An aspartate on a strand stands out at this site, because an aromatic ring and arginines from the starting nanobody converge on it. The target is a phage protein from Lactobacillaceae, possibly just one domain of it. All structures and effects described here come from computation, with none measured by experiment.

Target sequence: MNNETATAMLNDETERVAIKDALRESALGYGDKLETPAAIDVIRDHENNLMDVYAQRQGDNYRVGFKTSTGYNWLTTVGRSELTKEASHEN

Starting nanobody: EVQLVESGGGLVQPGGSLRLSCVGSGRSFRFMAVGWYRQAPGQEPEFLARISRFGSAEYADSVKGRFTISRDLAKSTVYLQMDYLKPEDTAVYYCNAWRRYRGEEAWGQGTQVTVSS

Predicted structure:
């Protein structure tokens, strides 16, 4: 899966809502401790393989991506302000 | 696919305690909320407690102060500590795991708890 496809997957409206929820919950469990990258979620790619979603805090933002053999592939960001405007969908 | 196995049920006297375990398998389990429910014969299932993936707990009013939910992510296990058990707590206890916004859900097969005088 190339970076353009992976970025689009992480920015899909449904996926982004779920990722924001996972980040919002991390403020309860990790607080602002995402100083080191940590897995916050798992998703399926277009071939139905499971992939761990990683996030790391960078100031007023969180960078989001996937782990690679050499580090991390950071593909999108979520601002802390996006987490304070909670959008709820029916469970 | 996530699978759940409950254990820790059994026969206990009124006023006694039990700790139920819900062991989850699969990569998704650590990211799922887990709840406990119970069902007595001829009755609707009753929600008891729920714990978020990061440990935030909620309880039904009927069990507050007597039941405590907790989780150990390293062991892939969610616990229900049940204290001051009463005959009306007799039921099959089920754990349930689910993820908001992703549609993944699993149920265990249940564990019997019997509180008898």
């Amino acid at each position: 899966m190339n970076n353009e496809t992976a970025t689009a997957m992480l920015n899909d409206e449904t996926e982004r809502v779920a990722i924001k929820d996972a980040l919002r919950e991390s403020a309860l469990g990790y607080g602002d401790k995402l100083e080191t990258p940590a897995a916050i979620d798992v998703i399926r790619d277009h071939e139905n393989n499971l992939m761990d979603v990683y996030a790391q805090r960078q100031g007023d933002n969180y960078r989001v991506g996937f782990k690679t053999s050499t580090g991390y592939n950071w593909l999108t960001t979520v601002g802390r302000s996006e987490l304070t405007k909670e959008a709820s969908h029916e469970n | 696919e996530v699978q759940l196995v409950e254990s820790g049920g059994g026969l206990v006297q009124p006023g006694g305690s039990l700790r139920l375990s819900c062991v989850g398998s699969g990569r998704s389990f650590r990211f799922m909320a887990v709840g406990w429910y119970r069902q007595a014969p001829g009755q609707e299932p009753e929600f008891l407690a729920r714990i978020s993936r990061f440990g935030s707990a909620e309880y039904a009013d009927s069990v507050k102060g007597r039941f405590t939910i907790s989780r150990d992510l390293a062991k892939s296990t969610v616990y229900l500590q049940m204290d001051y058990l009463k005959p009306e707590d007799t039921a099959v206890y089920y754990c349930n795991a689910w993820r908001r916004y992703r549609g993944e859900e699993a149920w265990g097969q249940g564990t019997q708890v019997t509180v008898s005088s």

Numbering runs sequentially along each chain, without an antibody scheme. The aspartate is target Asp41, and the site spans its strand, a second strand carrying Leu50 and Asp52, a helical stretch from Val17 to Ser26 and the loop beyond. The binder's three variable loops, CDR1 to CDR3, supply the contacts.

Mutations are always in the binder. Each mutant is built on and compared with the incumbent, the best design so far, and its mutations are kept only if it takes that place.

## Mutant 1

What does S52N+R53Q+Y101L do to the starting design?

Prediction: It comes out ahead and becomes the incumbent. In CDR2, Ser52 only grazes target Glu25, whereas the longer Asn52 hydrogen-bonds to both its side chain and its backbone. Gln53 gives up the arginine's packing and its bond to the backbone of target Ile40. In CDR3, Leu101 covers target Val17, Ala18 and Asp21 as tyrosine did. The asparagine's bonds are a plausible source of the gain, though no mutation is tested alone.

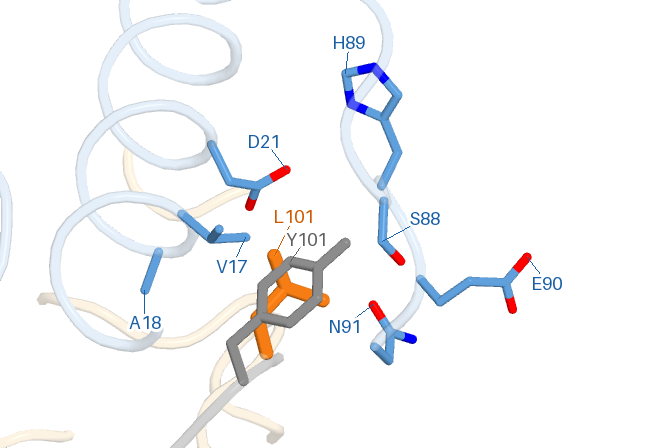
Y101L near target Val17, Ala18 and Asp21, with the old side chain in gray, the new one in orange and target residues in blue. In every panel, a dashed line is a polar contact in that particular model; the description keeps to bonds found in a majority of the models.

## Mutant 2

How does N52D+F54V+R102M fare?

Prediction: A large loss, with no reliable placement on the target, so only the old contacts offer clues. Aspartate at binder position 52 would bring a negative charge toward target Glu25. Valine offers less surface than Phe54 had against target Glu25, Ser26, Tyr30 and Ile40, and methionine cannot reproduce Arg102's salt bridges to target Glu15 and Asp41.

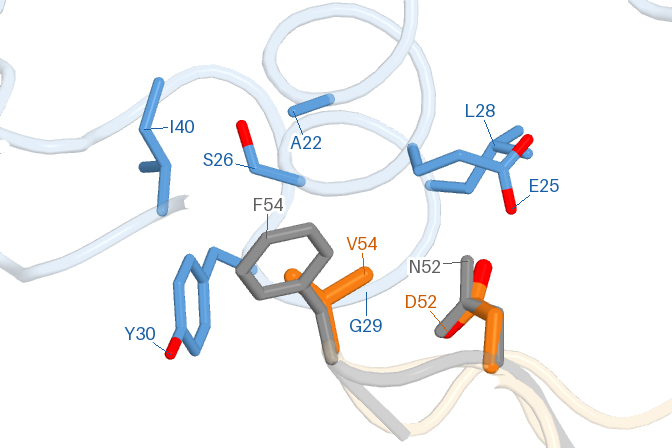
F54V and N52D laid onto the earlier design's pose, near target Glu25, Ser26, Tyr30 and Ile40.

## Mutant 3

What follows from R27Y+A33K+R99W?

Prediction: The modelled interaction gets stronger, and all three mutations carry forward. In CDR1, Tyr27 trades the arginine's salt bridge with target Asp52 for a hydrogen bond and lies against target Val42 and Leu50. Binder Lys33 forms a salt bridge with target Glu25, where alanine had no steady partner. In CDR3, Trp99 rests on target Asp41 and Val42, giving up the arginine's polar bonds to them.

Binder Gln53 now bonds to the backbone of target Ile40, while Arg100 loses touch with target Glu25. Aromatic cover around the valine and the new charge pair may both contribute.

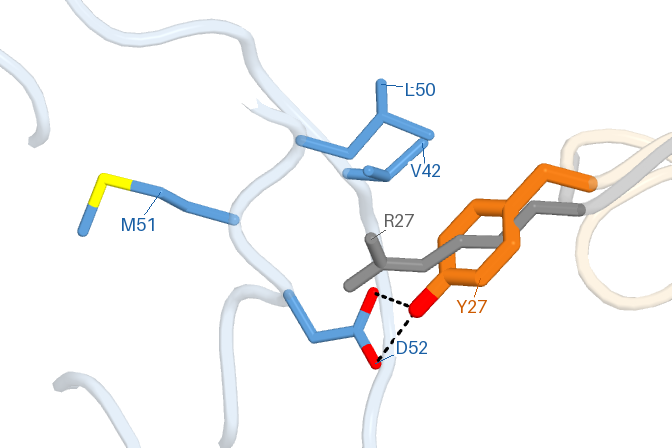
R27Y beside target Val42, Leu50 and Asp52.

## Mutant 4

Where does Q53S+W99R leave the design?

Prediction: Far behind, and the complex cannot be modelled with confidence. Serine may be too short to make Gln53's bond to the backbone of target Ile40. Arginine at position 99 removes the broad tryptophan ring from target Asp41 and Val42. Either could be responsible.

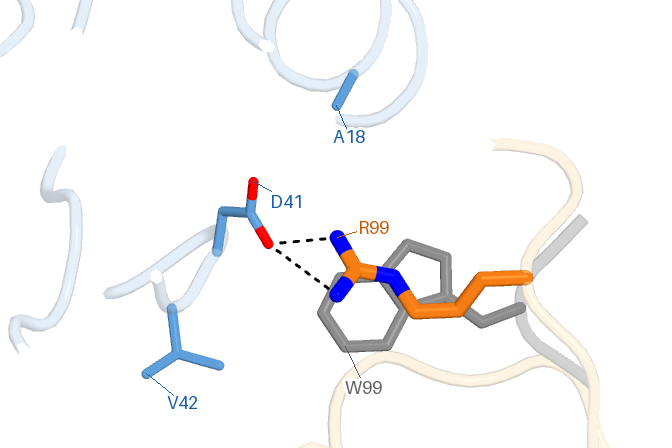
W99R near target Ala18, Asp41 and Val42.

## Mutant 5

What is the effect of F31M+S56L+L101N?

Prediction: The set is computed to be strongly unfavorable, and no dependable arrangement emerges. In CDR1, Phe31 lies along the target strand from Ala39 to Val42, a fit that flexible methionine may not match. Leucine lacks the hydroxyl of Ser56, which bonds to target Lys33 and the backbone of target Leu28. Asn101 would put a polar group by target Val17 and Ala18.

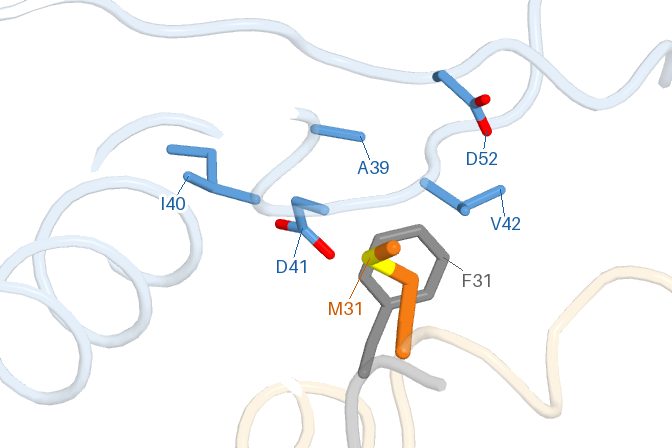
F31M alongside the target strand from Ala39 to Val42.

## Mutant 6

What happens when N52S+Q53R+W99R restores three starting residues?

Prediction: The modelled interaction gets much weaker. Binder Ser52 loses the hydrogen bonds to target Glu25. Arg53 bonds to the backbone of target Ala39 and Ile40, and Arg99 regains its salt bridge to target Asp41, but binder Phe54 leaves target Ile40 and Ser56 loses its bond to target Leu28. The arginines' polar contacts apparently do not make up for what is lost.

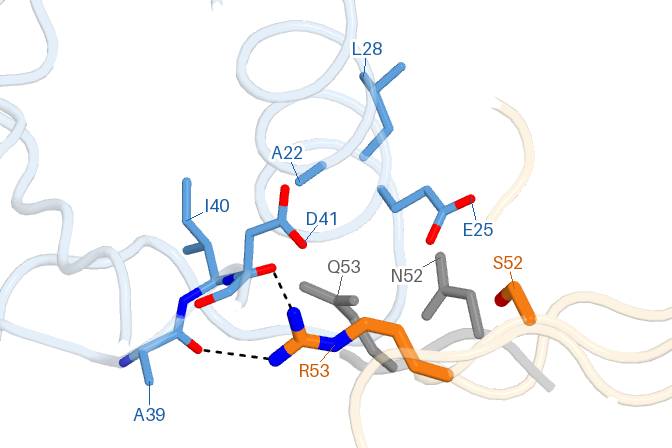
Q53R and N52S near target Glu25, Ala39 and Ile40.

## Mutant 7

How does F31I+K33N+L101Y compare?

Prediction: It falls far behind, leaving its placement uncertain. Isoleucine replaces Phe31's flat ring on the target strand with a branched shape, and neutral asparagine cannot keep binder Lys33's salt bridge to target Glu25. Tyr101 adds bulk where leucine meets the target helix. Their shares of the loss cannot be separated.

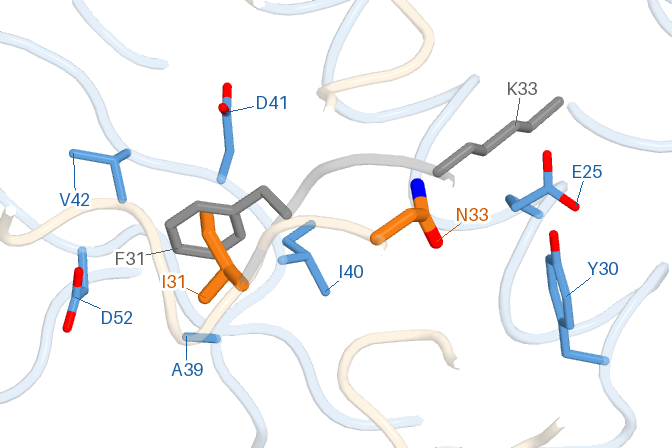
F31I and K33N with target Glu25 and the strand from Ala39 to Val42.

## Mutant 8

What comes of Q53W+F54Y+R102H?

Prediction: A large loss, without a trustworthy model of the complex. Tryptophan may crowd the place where Gln53 bonds to the backbone of target Ile40, and tyrosine adds a hydroxyl to the Phe54 ring, which already touches that isoleucine and the helix. Histidine, shorter and mostly uncharged, is an unlikely substitute for Arg102 at target Glu15 and Asp41.

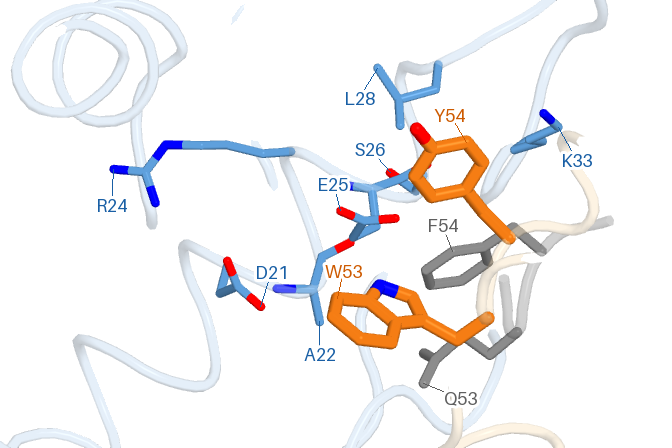
F54Y and Q53W laid onto the earlier design's pose, near target Ala22, Glu25 and Ser26.

## Mutant 9

What does S28L+S56T do?

Prediction: This mutant comes out ahead and takes over as incumbent. In CDR1, binder Leu28 brushes target Val42, where serine had no steady contact. In CDR2, Thr56 keeps the serine's packing and backbone hydrogen bond with target Leu28 but drops the bond to target Lys33. Binder Leu101 also loses target Val17, and Arg102 loses target Glu15. Extra nonpolar surface may help, but the contacts do not clearly explain the gain.

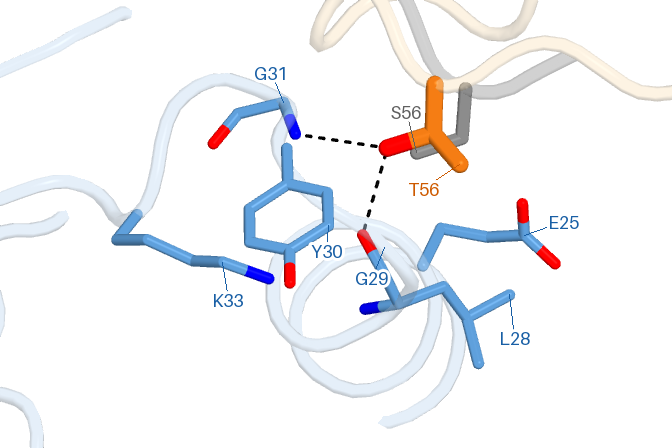
S56T beside the target loop at Leu28, Gly29, Tyr30 and Lys33.

## Mutant 10

How does the design respond to Y27I+F54G+G55L?

Prediction: The combination is computed to be very unfavorable, and its position is unresolved. Isoleucine cannot make Tyr27's hydrogen bond to target Asp52. Glycine removes the Phe54 ring, which in the incumbent sits among target Ala22, Glu25, Ser26, Leu34 and Ile40. Binder Gly55 has no steady contact, but leucine there could restrict the shape of CDR2.

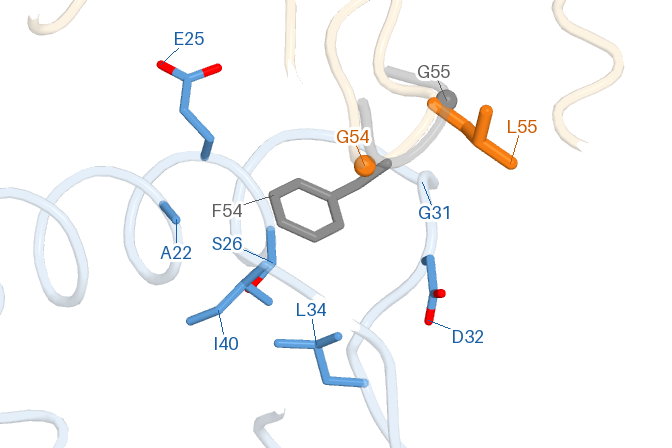
F54G and G55L laid onto the earlier design's pose, near target Ala22, Ser26, Leu34 and Ile40.

## Mutant 11

What is the result of Y27R+L28R+L101Y?

Prediction: A much weaker modelled interaction. Arg27 recovers its salt bridge to target Asp52 but lacks the tyrosine's contact with target Val42, which binder Arg28 now meets. Tyr101 leaves target Ala18, touches Val17 and hydrogen-bonds to target Arg24 and Glu90. Meanwhile binder Trp99 loses target Val42 and Phe54 loses target Ala22. This suggests that the aromatic packing is worth more than the added polar bonds.

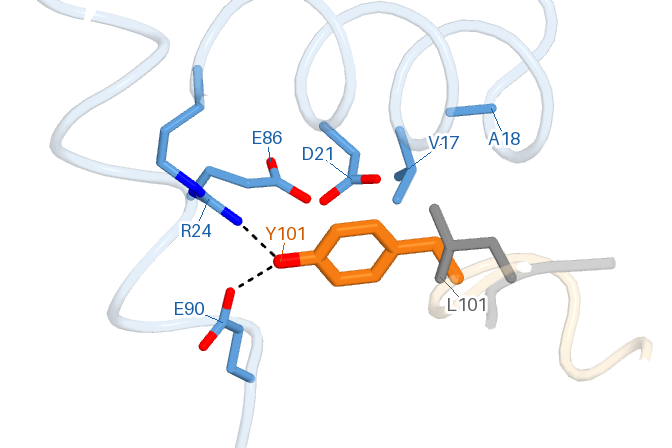
L101Y near target Val17, Asp21, Arg24 and Glu90.

## Mutant 12

Where does F54L+R100K+L101K stand?

Prediction: Far behind the incumbent. Leu54 keeps target Leu34 and Ile40 but leaves the helix for target Asp32. Lys100 drops the arginine's salt bridge to target Asp21, while Lys101 turns from that residue to pair with target Glu15 and Asp41. Binder Asn52 and Thr56 lose their bonds to the target backbone, and Arg30 its bridge to target Asp52. The interface seems to shift as a whole, at a cost the new charge pairs do not cover.

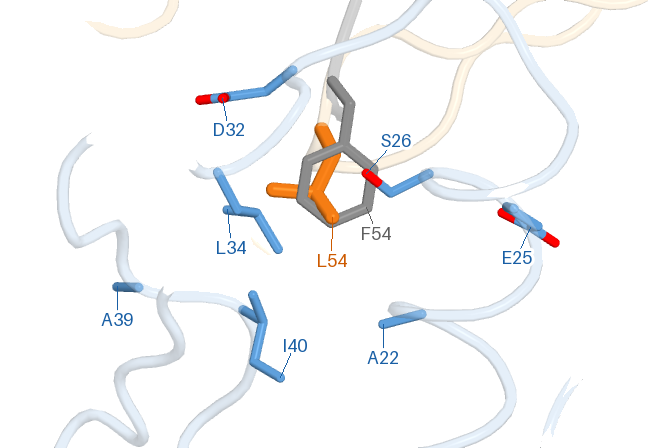
F54L among target Ala22, Asp32, Leu34 and Ile40.

## Mutant 13

What does Q53N+T56G+W98E bring?

Prediction: A large loss. Asn53, one carbon shorter than glutamine, no longer bonds to the backbone of target Ile40. Gly56 gives up threonine's hold on target Leu28 and merely skims target Tyr30 and Gly31. Binder position 98, in CDR3, has no steady target contact either way. The missing CDR2 bonds are a likely cause, though Glu98 could act indirectly.

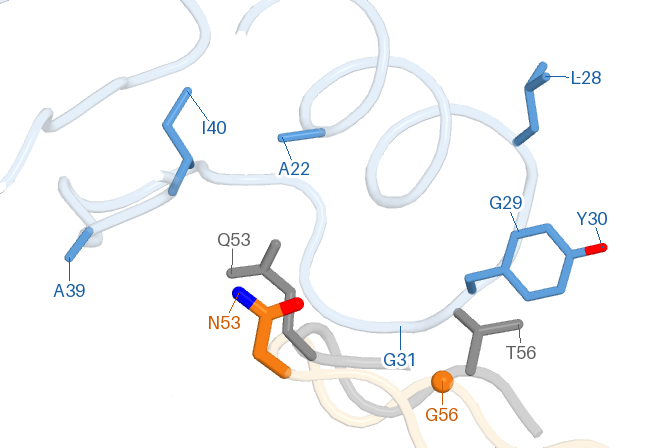
T56G and Q53N near target Leu28, Tyr30, Gly31 and Ile40.

## Mutant 14

How does Q53H+F54V+W99F turn out?

Prediction: It trails by a wide margin, and no convincing complex is found. Histidine may not reproduce Gln53's bond to the backbone of target Ile40. Valine shrinks the side chain that spans the target helix and strand, and phenylalanine offers target Asp41 and Val42 a smaller ring than Trp99 does.

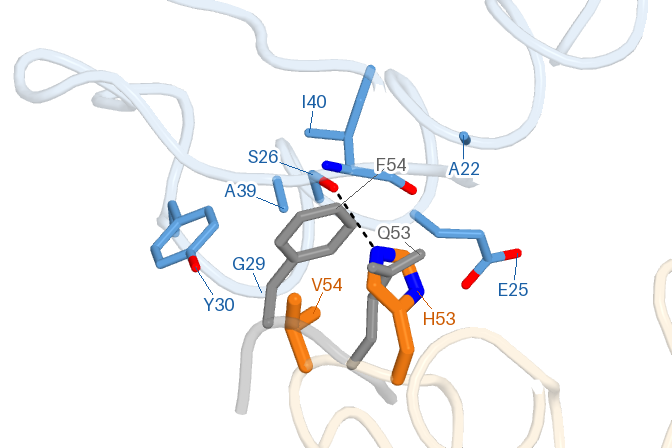
F54V and Q53H near target Ala22, Glu25, Ser26 and Ile40.

## Mutant 15

What happens with L28I+F31V+T56D?

Prediction: These mutations are computed to be strongly unfavorable, with the binder's placement in doubt. Isoleucine alters only a light contact with target Val42, while aspartate puts a charge where Thr56 meets target Leu28. Valine probably cannot cover the target strand as Phe31 does, in keeping with the losses seen with methionine and isoleucine there.

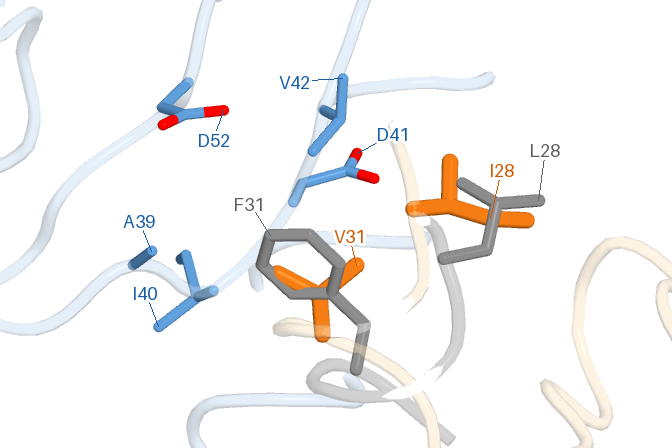
F31V and L28I by the target strand from Ala39 to Val42.

## Mutant 16

What effect does T56D+W98H+W99R have?

Prediction: The modelled interaction weakens greatly. Asp56 loses target Leu28 and only skirts the nearby residues, and His98, like tryptophan, has no steady partner. Arg99 pairs with target Asp41 and bonds to the backbone of Val42, but without the ring's packing. Binder Arg30, Asn52 and Phe54 also lose contacts. Every return to Arg99 has come with a large loss, although always alongside other mutations.

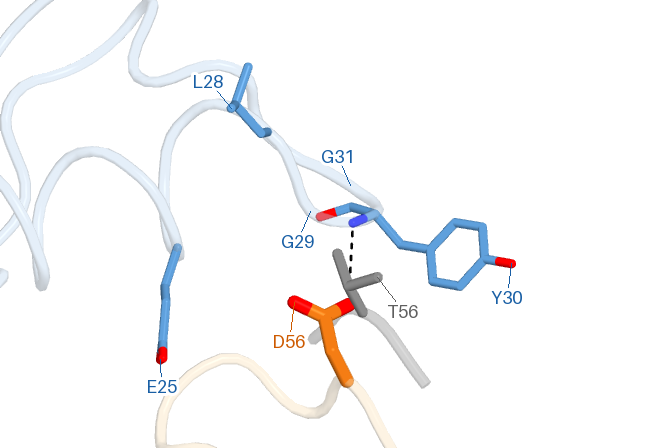
T56D near target Glu25, Leu28, Gly29 and Tyr30.

## Mutant 17

How does Y27L+R30W+F54Q fare?

Prediction: It comes out far behind, with no credible binding arrangement. In CDR1, leucine and tryptophan remove Tyr27's hydroxyl and Arg30's charge, both of which engage target Asp52. Glutamine puts a polar group where Phe54 meets target Ala22, Leu34 and Ile40. Either region could account for the loss.

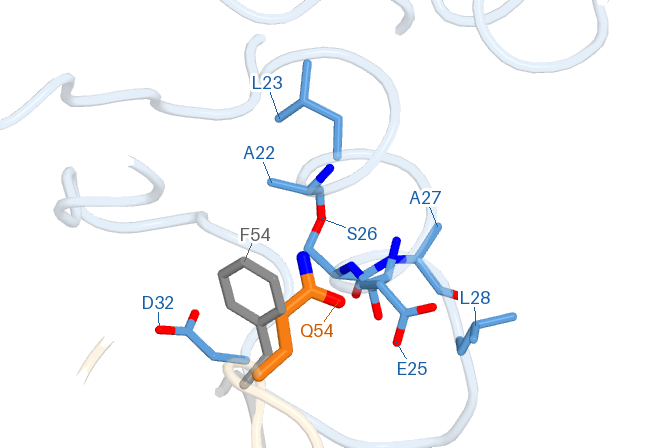
F54Q laid onto the earlier design's pose, near target Ala22, Glu25 and Ser26.

## Mutant 18

What follows from T56D+W98A+R100P?

Prediction: Essentially no change, so the incumbent stays. Here Asp56 remains against target Leu28, losing the backbone bond but gaining a salt bridge to target Lys33. Ala98 has no steady contact, and Pro100 gives up the bridge to target Asp21. That bridge and the Trp98 ring therefore look dispensable, unless the new charge pair offsets their removal. Asp56 alone seems unlikely to explain the losses of mutants 15 and 16.

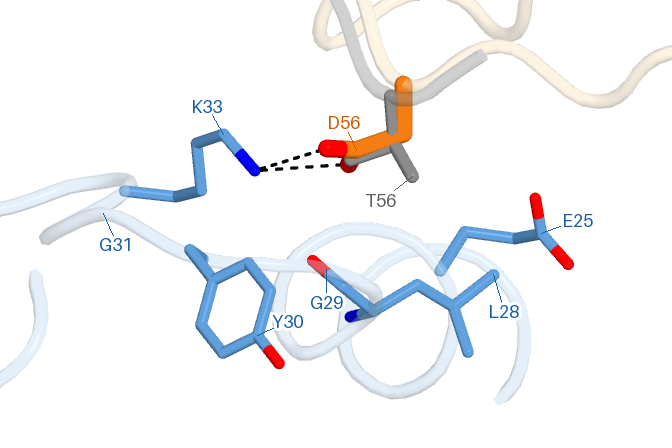
T56D beside target Leu28, Gly29 and Lys33.

## Mutant 19

What is the outcome of N52R+F54M+L101W?

Prediction: A large loss, and the model gives no firm placement. Arginine suits the charge of target Glu25 but may be too long to bond as Asn52 does. Methionine lacks Phe54's rigid ring, and tryptophan may crowd target Ala18 and Asp21, where Leu101 rests.

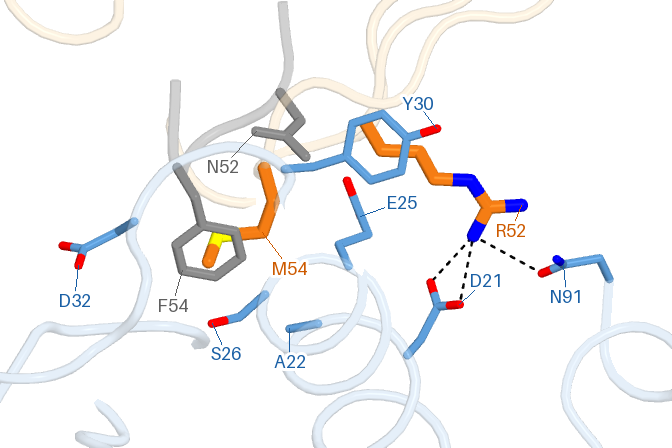
F54M and N52R near target Asp21, Ala22, Glu25 and Ser26.

## What this target wants

The best design is mutant 9, which carries R27Y+S28L+A33K+S52N+R53Q+S56T+R99W+Y101L. It comes out far ahead of the start in the prediction, and its interface is modelled with confidence.

Final nanobody: EVQLVESGGGLVQPGGSLRLSCVGSGYLFRFMKVGWYRQAPGQEPEFLARINQFGTAEYADSVKGRFTISRDLAKSTVYLQMDYLKPEDTAVYYCNAWWRLRGEEAWGQGTQVTVSS

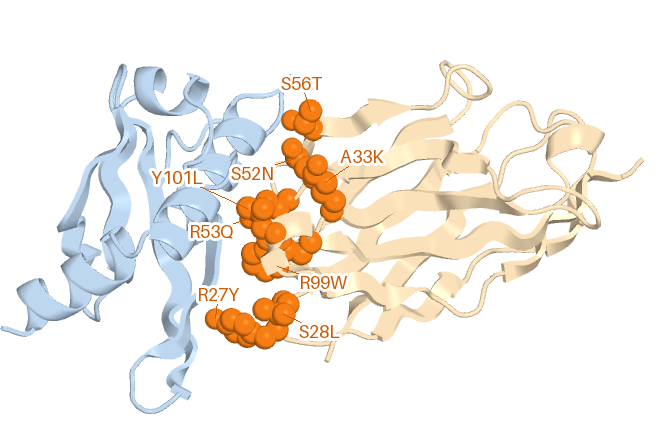
The whole final complex, with the target in pale blue, the binder in pale orange and side chains that differ from the start as orange spheres.

Because mutations came in groups, these preferences are inferences. The predictions favor aromatic cover around target Val42, supplied by binder Tyr27, Phe31 and Trp99, with Leu28 at the edge. They also favor Phe54 between the target helix and Ile40, and a compact nonpolar Leu101 against target Ala18 and Asp21.

Around this packing, they favor polar groups of the right reach: binder Asn52 and Lys33 for target Glu25, Gln53 for the backbone of target Ile40, and Thr56 for the backbone of target Leu28. Binder Arg30 and Arg102 supply positive charge for target Asp52 and Asp41. Binder positions 56, 98 and 100 appear more tolerant.

The predictions discourage replacing Phe31 or Phe54, since every mutant that does so loses heavily, as does every one that alters Asn52 or Gln53. They also discourage trading the rings at binder positions 27 and 99 for arginine. Acidic as this site is, extra salt bridges are not expected to make up for lost packing.